# Fitting a nanobody to a TfoX N-terminal domain-containing protein

This site on an alphaproteobacterial TfoX N-terminal domain-containing protein posed a problem of mixed chemistry. Leucines, prolines and a tryptophan lay among acidic side chains and a lysine, so a binder had to cover nonpolar surface while leaving nearby charges with water or a polar partner.

Target sequence: MAQPWLNELSELVEGLTGSGVDREKITCKHFFSGAAAYVGGQIFMSLSPAGLALKLPEVDCVTLMADGGKPLKYFAKSPVKKGYVVLPDKVGKDNEQLHGWISRSLGHVDQTITNAKEIS

Starting nanobody: EVQLVESGGGLVQAGGSLRLSCAASGSIGSITFMGWYRQAPGKQRVVVASIGIFDRLYYSNSVKGRFTISRDNAKNTVYLQMNSLKPEDTAVYYCWLSVGGSQEYWGQGTQVTVSS

Co-folded model of the target and the binder:
Amino acid sequence: MAQPWLNELSELVEGLTGSGVDREKITCKHFFSGAAAYVGGQIFMSLSPAGLALKLPEVDCVTLMADGGKPLKYFAKSPVKKGYVVLPDKVGKDNEQLHGWISRSLGHVDQTITNAKEIS
Amino acid sequence: EVQLVESGGGLVQAGGSLRLSCAASGSIGSITFMGWYRQAPGKQRVVVASIGIFDRLYYSNSVKGRFTISRDNAKNTVYLQMNSLKPEDTAVYYCWLSVGGSQEYWGQGTQVTVSS
């Protein structure tokens, strides 16, 4: 019934409205057993039974893991997805922290795409 | 395998209250969506309320302010507190659980009848 994973992820993206984010560049789609959010065709956030995962610079991933975050494995036998971290509950339940980390992930991936286009 | 056991339905006068409960048994992951759908006679089954990641809540517009969904993660149990009931709330209420993708589970349904 419906797409609750996609709906939840879309609501999280809607929560970024006041941050100056260009929402027209963000697409949410079904992805494996959940949903993913894309900017410029690249995933920056995914929601699955493994949790809410963000693509972030290594230093940020280390920070979140020290605060209870986990490496991302979409399935039990899959390798760890490098550059991603699963948010801990205490961060996710704090709306300011949640939105801050999502915005940081979006900016990280968007800037990576912008830099790649300028080099080519 | 997941099993859902519902309770709490019945007949109530308009303006009254009911509390539905649904316990999930079996192996479920750490992140699940649970909630309640309802189906009135001759209508499609529609979402009433759900609770998901970080206990984030969703309510349909028809029940906002009157219904409260909650979850006890230790017991894998979801509740629906229904206040200020109206005849329009008359339906079979179904407990629902999504464990990812298209894999979902449904309770047997419990009748809620609100008399005017």

All structures and effects on binding were computed rather than measured. Numbering is sequential along each chain, without an antibody scheme. Every substitution was in the nanobody, and each step was made from and compared with the template, the best design so far.

## Step 1: F33M and Y58W

F33M in CDR1 and Y58W in CDR2 raised predicted affinity, and both entered the template. Met33 kept the phenylalanine's contacts with target Pro4, Trp5 and Glu8. Tyr58 had lacked a steady partner, whereas the larger indole reached target Asn7 and Glu11. That reach may have helped, but the pose also shifted, and neither substitution was tested alone.

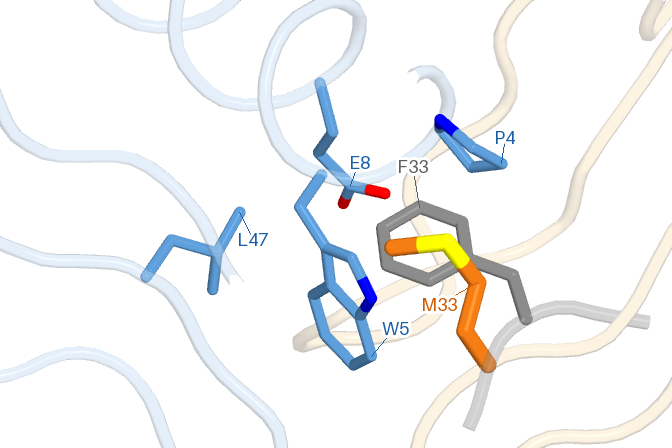
F33M beside target Pro4, Trp5, Glu8 and Leu47, with the old side chain gray, the new one orange and target residues blue. These views use one predicted model apiece and draw its polar contacts as dashes; the discussion ignores those that don't recur across predictions.

## Step 2: T32A and W58F

With T32A in CDR1 and W58F, the modelled interaction got weaker, so the template stayed. Ala32 retained threonine's contact with target Pro49 and added Trp5. Phe58, however, lost target Asn7 and only grazed Glu11, suggesting that the smaller ring covered this helix less well.

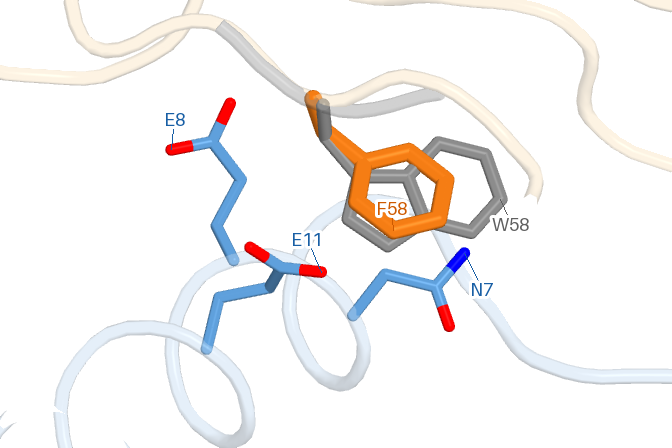
W58F near target Asn7, Glu8 and Glu11.

## Step 3: F54Y and W58D

The CDR2 pair F54Y and W58D was predicted to be deleterious and was dropped. Tyr54 kept phenylalanine's contacts with target Leu52, Asp89, Gly92 and Lys93, but not Leu98. Asp58 replaced the indole with a negative charge near target Glu8 and Glu11, making repulsion a plausible contributor.

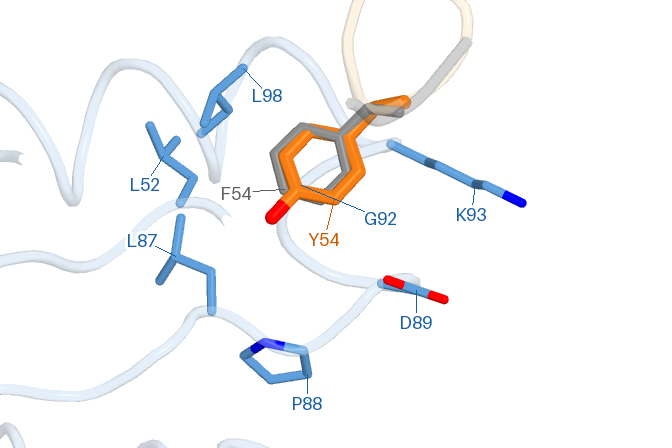
F54Y among target Leu52, Asp89, Gly92, Lys93 and Leu98.

## Step 4: T32S

T32S alone was predicted to be neutral and was not adopted. Serine stayed against target Pro49, hydrogen-bonded to its backbone and also met Trp5. Meanwhile, binder Phe54 lost target Leu98, possibly offsetting those gains.

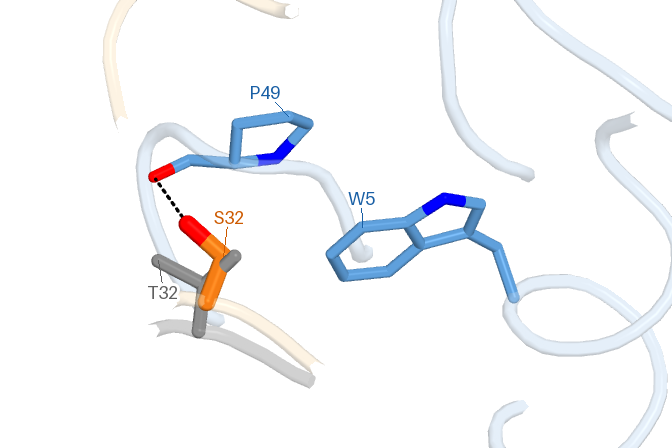
T32S beside target Trp5 and Pro49.

## Step 5: G52D, S98Y and S102Y

Combining G52D in CDR2 with S98Y and S102Y in CDR3 left predicted affinity far lower. In the template, which was retained, Gly52 skimmed target Glu8, Ser98 brushed target Trp5 and Pro49, and Ser102 hydrogen-bonded to target Ser33. The variant could not be placed reliably, so charge repulsion and crowding by the tyrosines remained guesses.

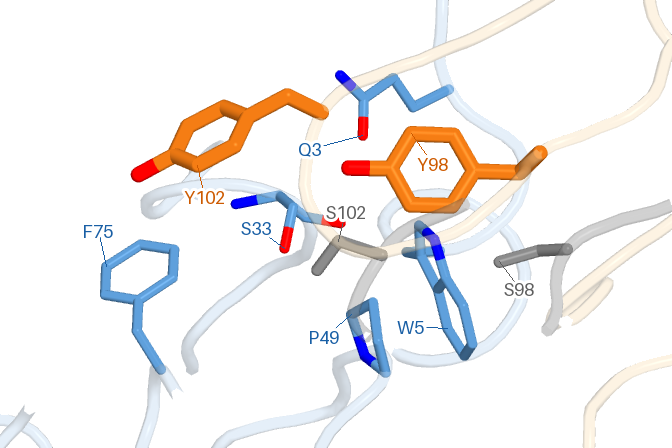
S98Y and S102Y with target Trp5, Ser33, Pro49 and Phe75.

## Step 6: M33E, F54L and S98G

M33E, F54L and S98G made the modelled interaction much weaker and were discarded. No dependable pose emerged. Met33 had rested against target Pro4, Trp5 and Glu8, probably a poor setting for a carboxylate, although losing the Phe54 ring or loosening CDR3 could also have mattered.

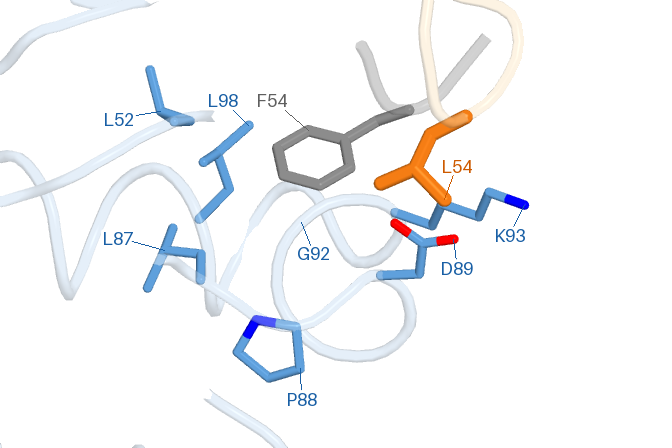
F54L, with the variant laid onto the earlier pose, near target Leu52, Gly92 and Lys93.

## Step 7: I51G, G52D and D55S

The CDR2 substitutions I51G, G52D and D55S were predicted to be strongly deleterious, and none was kept. Their contacts were too uncertain to read. Asp52 again introduced acid where glycine had approached target Glu8, and Ser55 lacked the charge that had paired Asp55 with target Lys93. Ile51 had no steady target partner but may have supported the loop.

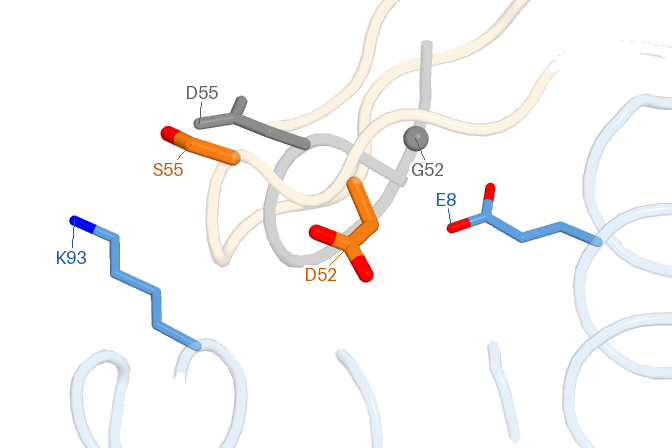
G52D and D55S with target Glu8 and Lys93.

## Step 8: F54L

On its own, F54L lowered predicted affinity, so phenylalanine stayed. Leucine held on to target Leu52 and Gly92 but gave up Asp89, Lys93 and Leu98. This isolated comparison suggested that hydrophobicity alone was insufficient, and that a broad, flat ring spanned the patch better.

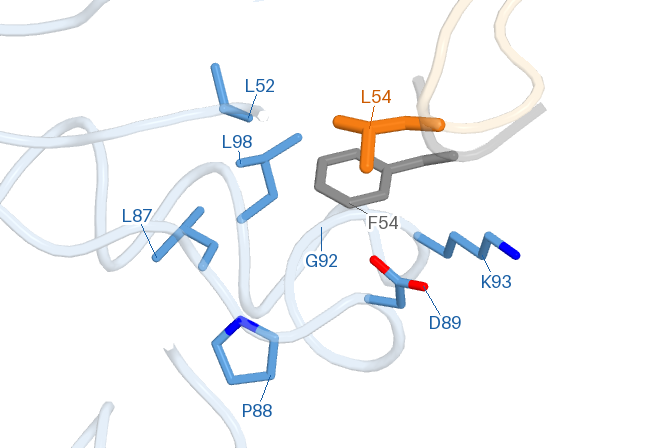
F54L among target Leu52, Asp89, Gly92, Lys93 and Leu98.

## Step 9: T32V and I53F

After T32V and the CDR2 substitution I53F, predicted affinity was far lower, and the template stood. Val32 added target Trp5 to the existing Pro49 contact. Phe53 kept target Leu47 and a backbone hydrogen bond to Glu8 while spreading onto Trp5, Ser48, Pro49 and Gly51. Binder Phe54 lost target Leu98, but the contacts did not explain so large a decline.

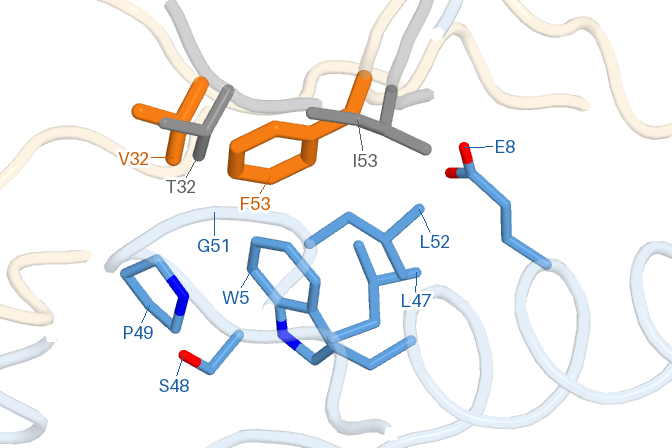
I53F and T32V near target Trp5, Glu8, Leu47 and Pro49.

## Step 10: F54T and W58S

F54T with W58S greatly weakened the modelled interaction and was set aside. No trustworthy pose was found. Small hydroxyl-bearing side chains presumably could not replace the rings that had covered the target's Leu52 patch and its helix at Asn7 and Glu11.

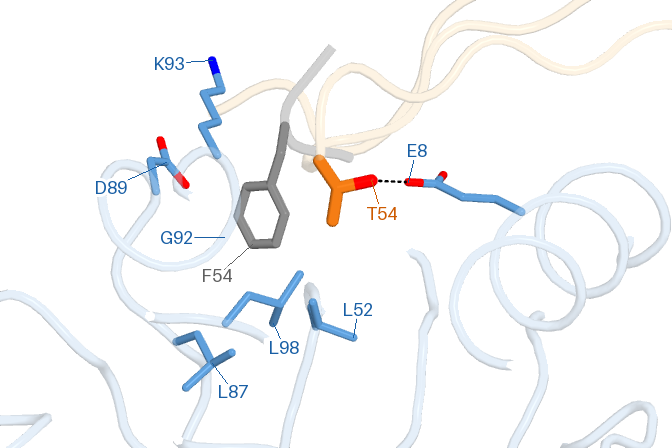
F54T with target Leu52, Asp89, Gly92 and Lys93.

## Step 11: R56L

R56L in CDR2 was predicted to be beneficial and joined the template. Arginine had hydrogen-bonded to target Asn95, whereas leucine settled against target Leu12. Binder Ser50 and the Ile51 backbone gained hydrogen bonds to target Glu8, and binder Ile53 reached target Trp5. Better seating of the loop apparently outweighed the losses, which included the salt bridge from binder Asp55 to target Lys93.

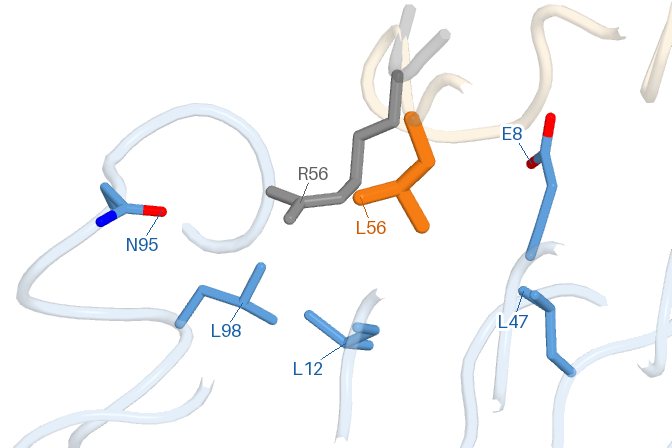
R56L near target Glu8, Leu12, Leu47 and Asn95.

## Step 12: I53L, L56K and W58Y

Together, I53L, L56K and W58Y sharply lowered predicted affinity and were not retained. The variant had no reliable placement. Lysine put charge where leucine had met target Leu12, Leu53 altered the branching that had fitted target Trp5, Leu47 and Gly51, and Tyr58 offered a smaller ring. Any of these could have contributed.

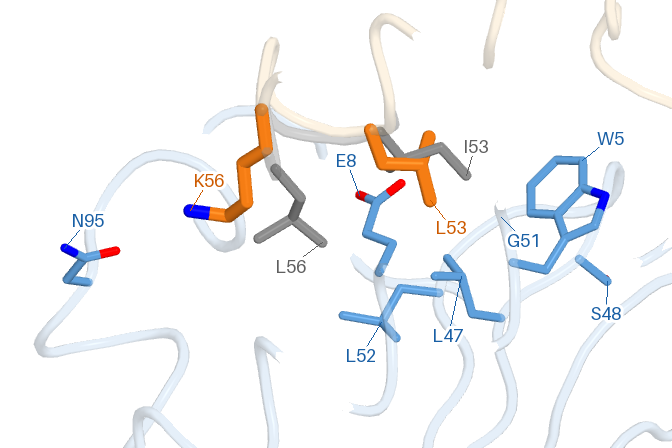
I53L and L56K with target Trp5, Glu8, Leu47 and Asn95.

## Step 13: T32S, F54W and S102D

With T32S, F54W and S102D, the modelled interaction became far weaker, leaving the template unchanged. Ser32 preserved threonine's contacts. Trp54 exchanged target Pro88 for Leu98 and hydrogen-bonded to Asp89, while Asp102 kept the bond to target Ser33 and added Phe75. Binder Ile53 lost target Trp5, perhaps because the indole displaced CDR2, but the size of the decline went unexplained.

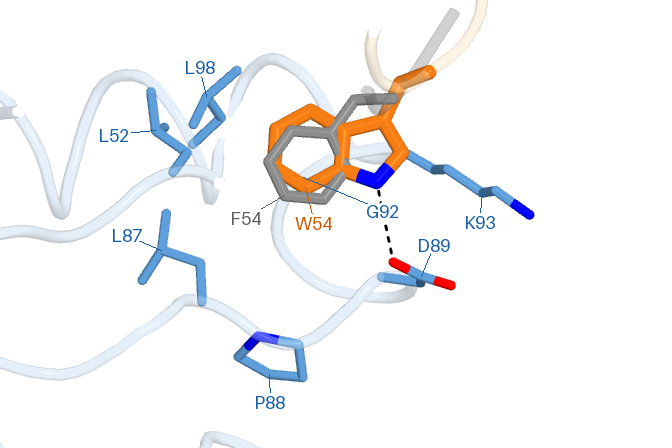
F54W among target Leu52, Pro88, Asp89 and Leu98.

## Step 14: L56I and L57R

The neighbouring substitutions L56I and L57R were predicted to be deleterious, so both leucines stayed. Ile56 touched target Glu8 and Glu11 as well as Leu12. Arg57, like the leucine before it, merely skirted those glutamates and formed no salt bridge. Binder Ile53 lost target Trp5 and binder Phe54 traded target Pro88 for Leu98, hinting at a less favorable loop fit.

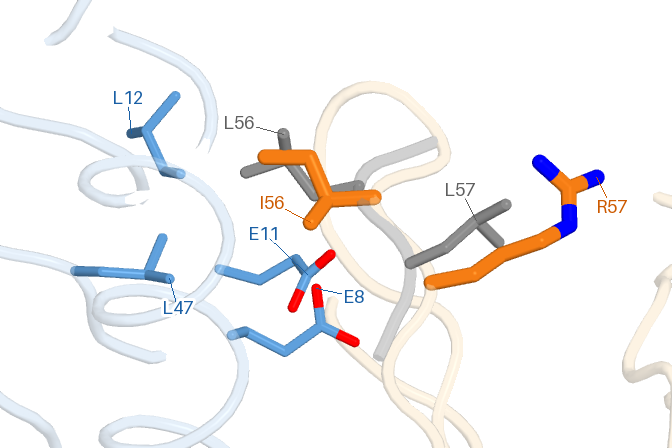
L56I and L57R beside target Glu8, Glu11 and Leu12.

## Step 15: T32I and F54L

Pairing T32I with F54L gave much lower predicted affinity, and neither was carried forward. Ile32 kept target Trp5 but lost Pro49. Leu54 left most of the ring's patch, keeping target Lys93 and meeting Asp94, Asn95 and Leu98. Binder Ile51 and Ile53 also lost contacts, suggesting a disturbance along CDR2.

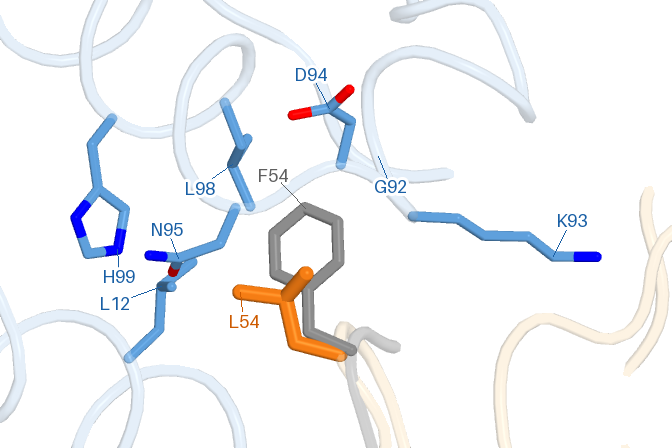
F54L, with the old binder laid onto the new pose, near target Lys93, Asp94, Asn95 and Leu98.

## Step 16: T32A, G100Y and S102G

T32A plus the CDR3 substitutions G100Y and S102G strengthened the modelled interaction, and the variant became the template. Ala32 withdrew from target Pro49 and only brushed Trp5. Tyr100 lightly touched target Pro49, Ala50 and Gly51, where glycine had no steady partner, and Gly102 gave up the hydrogen bond to target Ser33.

The gain may have come indirectly, as binder Gly101 formed a backbone-to-backbone hydrogen bond with target Pro49 and binder Leu56 reached target Leu47. No single substitution could be credited.

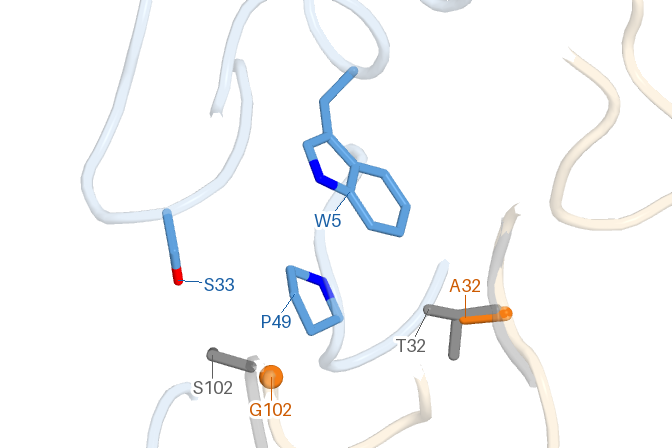
T32A and S102G with target Trp5, Ser33 and Pro49.

## Step 17: F54H, Y100F and G101V

F54H, Y100F and G101V were predicted to be highly deleterious and were rejected. His54 hydrogen-bonded to target Asp89 but lost Leu87, Pro88 and Lys93, and Val101 lacked glycine's backbone bond to target Pro49. Firmer packing of Phe100 against target Pro49 and Ala50 evidently did not compensate, nor did binder Asp55 regaining its salt bridge.

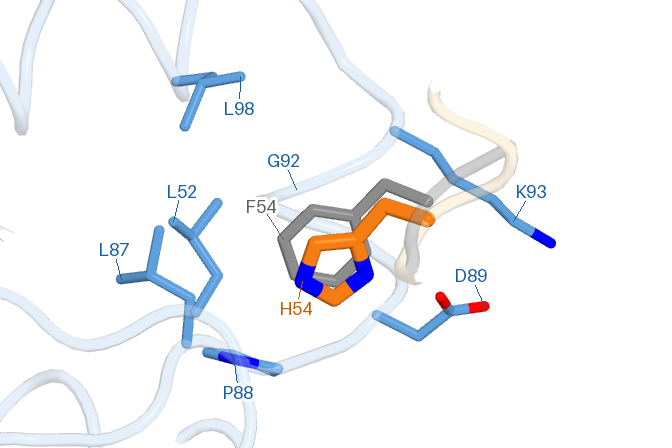
F54H among target Leu52, Leu87, Pro88, Asp89 and Lys93.

## What the predictions favored

The best design came from step 16 and carried T32A, F33M, R56L, Y58W, G100Y and S102G. Its modelled interface was confident, and its predicted affinity was far higher than that of the starting nanobody.

Final nanobody: EVQLVESGGGLVQAGGSLRLSCAASGSIGSIAMMGWYRQAPGKQRVVVASIGIFDLLWYSNSVKGRFTISRDNAKNTVYLQMNSLKPEDTAVYYCWLSVYGGQEYWGQGTQVTVSS

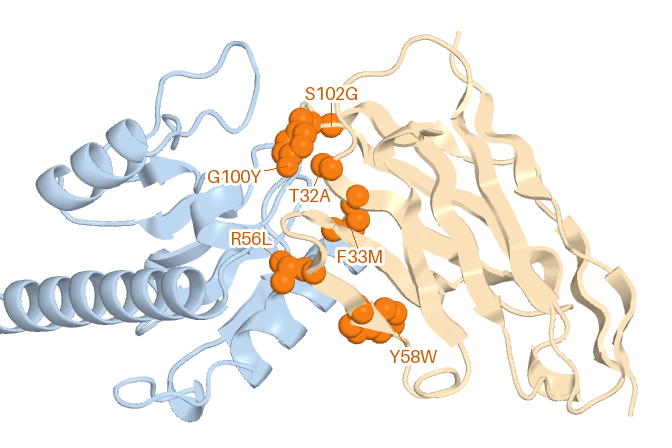
The final complex, with the target pale blue, the binder pale orange and side chains that differ from the start as orange spheres.

The predictions favored a closely fitted, largely nonpolar CDR2. Binder Phe54 spanned target Leu52, Leu87, Pro88, Asp89, Gly92 and Lys93, while binder Leu56 covered target Leu12 and Leu47. Single substitutions supported both choices. Evidence for binder Ile53 against target Trp5, and binder Trp58 against target Asn7 and Glu8, came from combined changes.

Small residues handled much of the polar work: binder Ser50 and the backbones of Ile51 and Gly52 hydrogen-bonded to target Glu8, and binder Gly101 bonded to the target's Pro49 backbone. Binder Met33, Tyr37 and Trp96 gathered around target Pro4, with binder Glu104 and Trp106 at target Met1.

The predictions argued against replacing binder Phe54 and, less directly, against reshaping Ile53, shrinking Trp58 or placing acids near target Glu8 and Glu11. Overall, they favored nonpolar side chains of matching shape and room for backbone hydrogen bonds over simply adding bulk or salt bridges.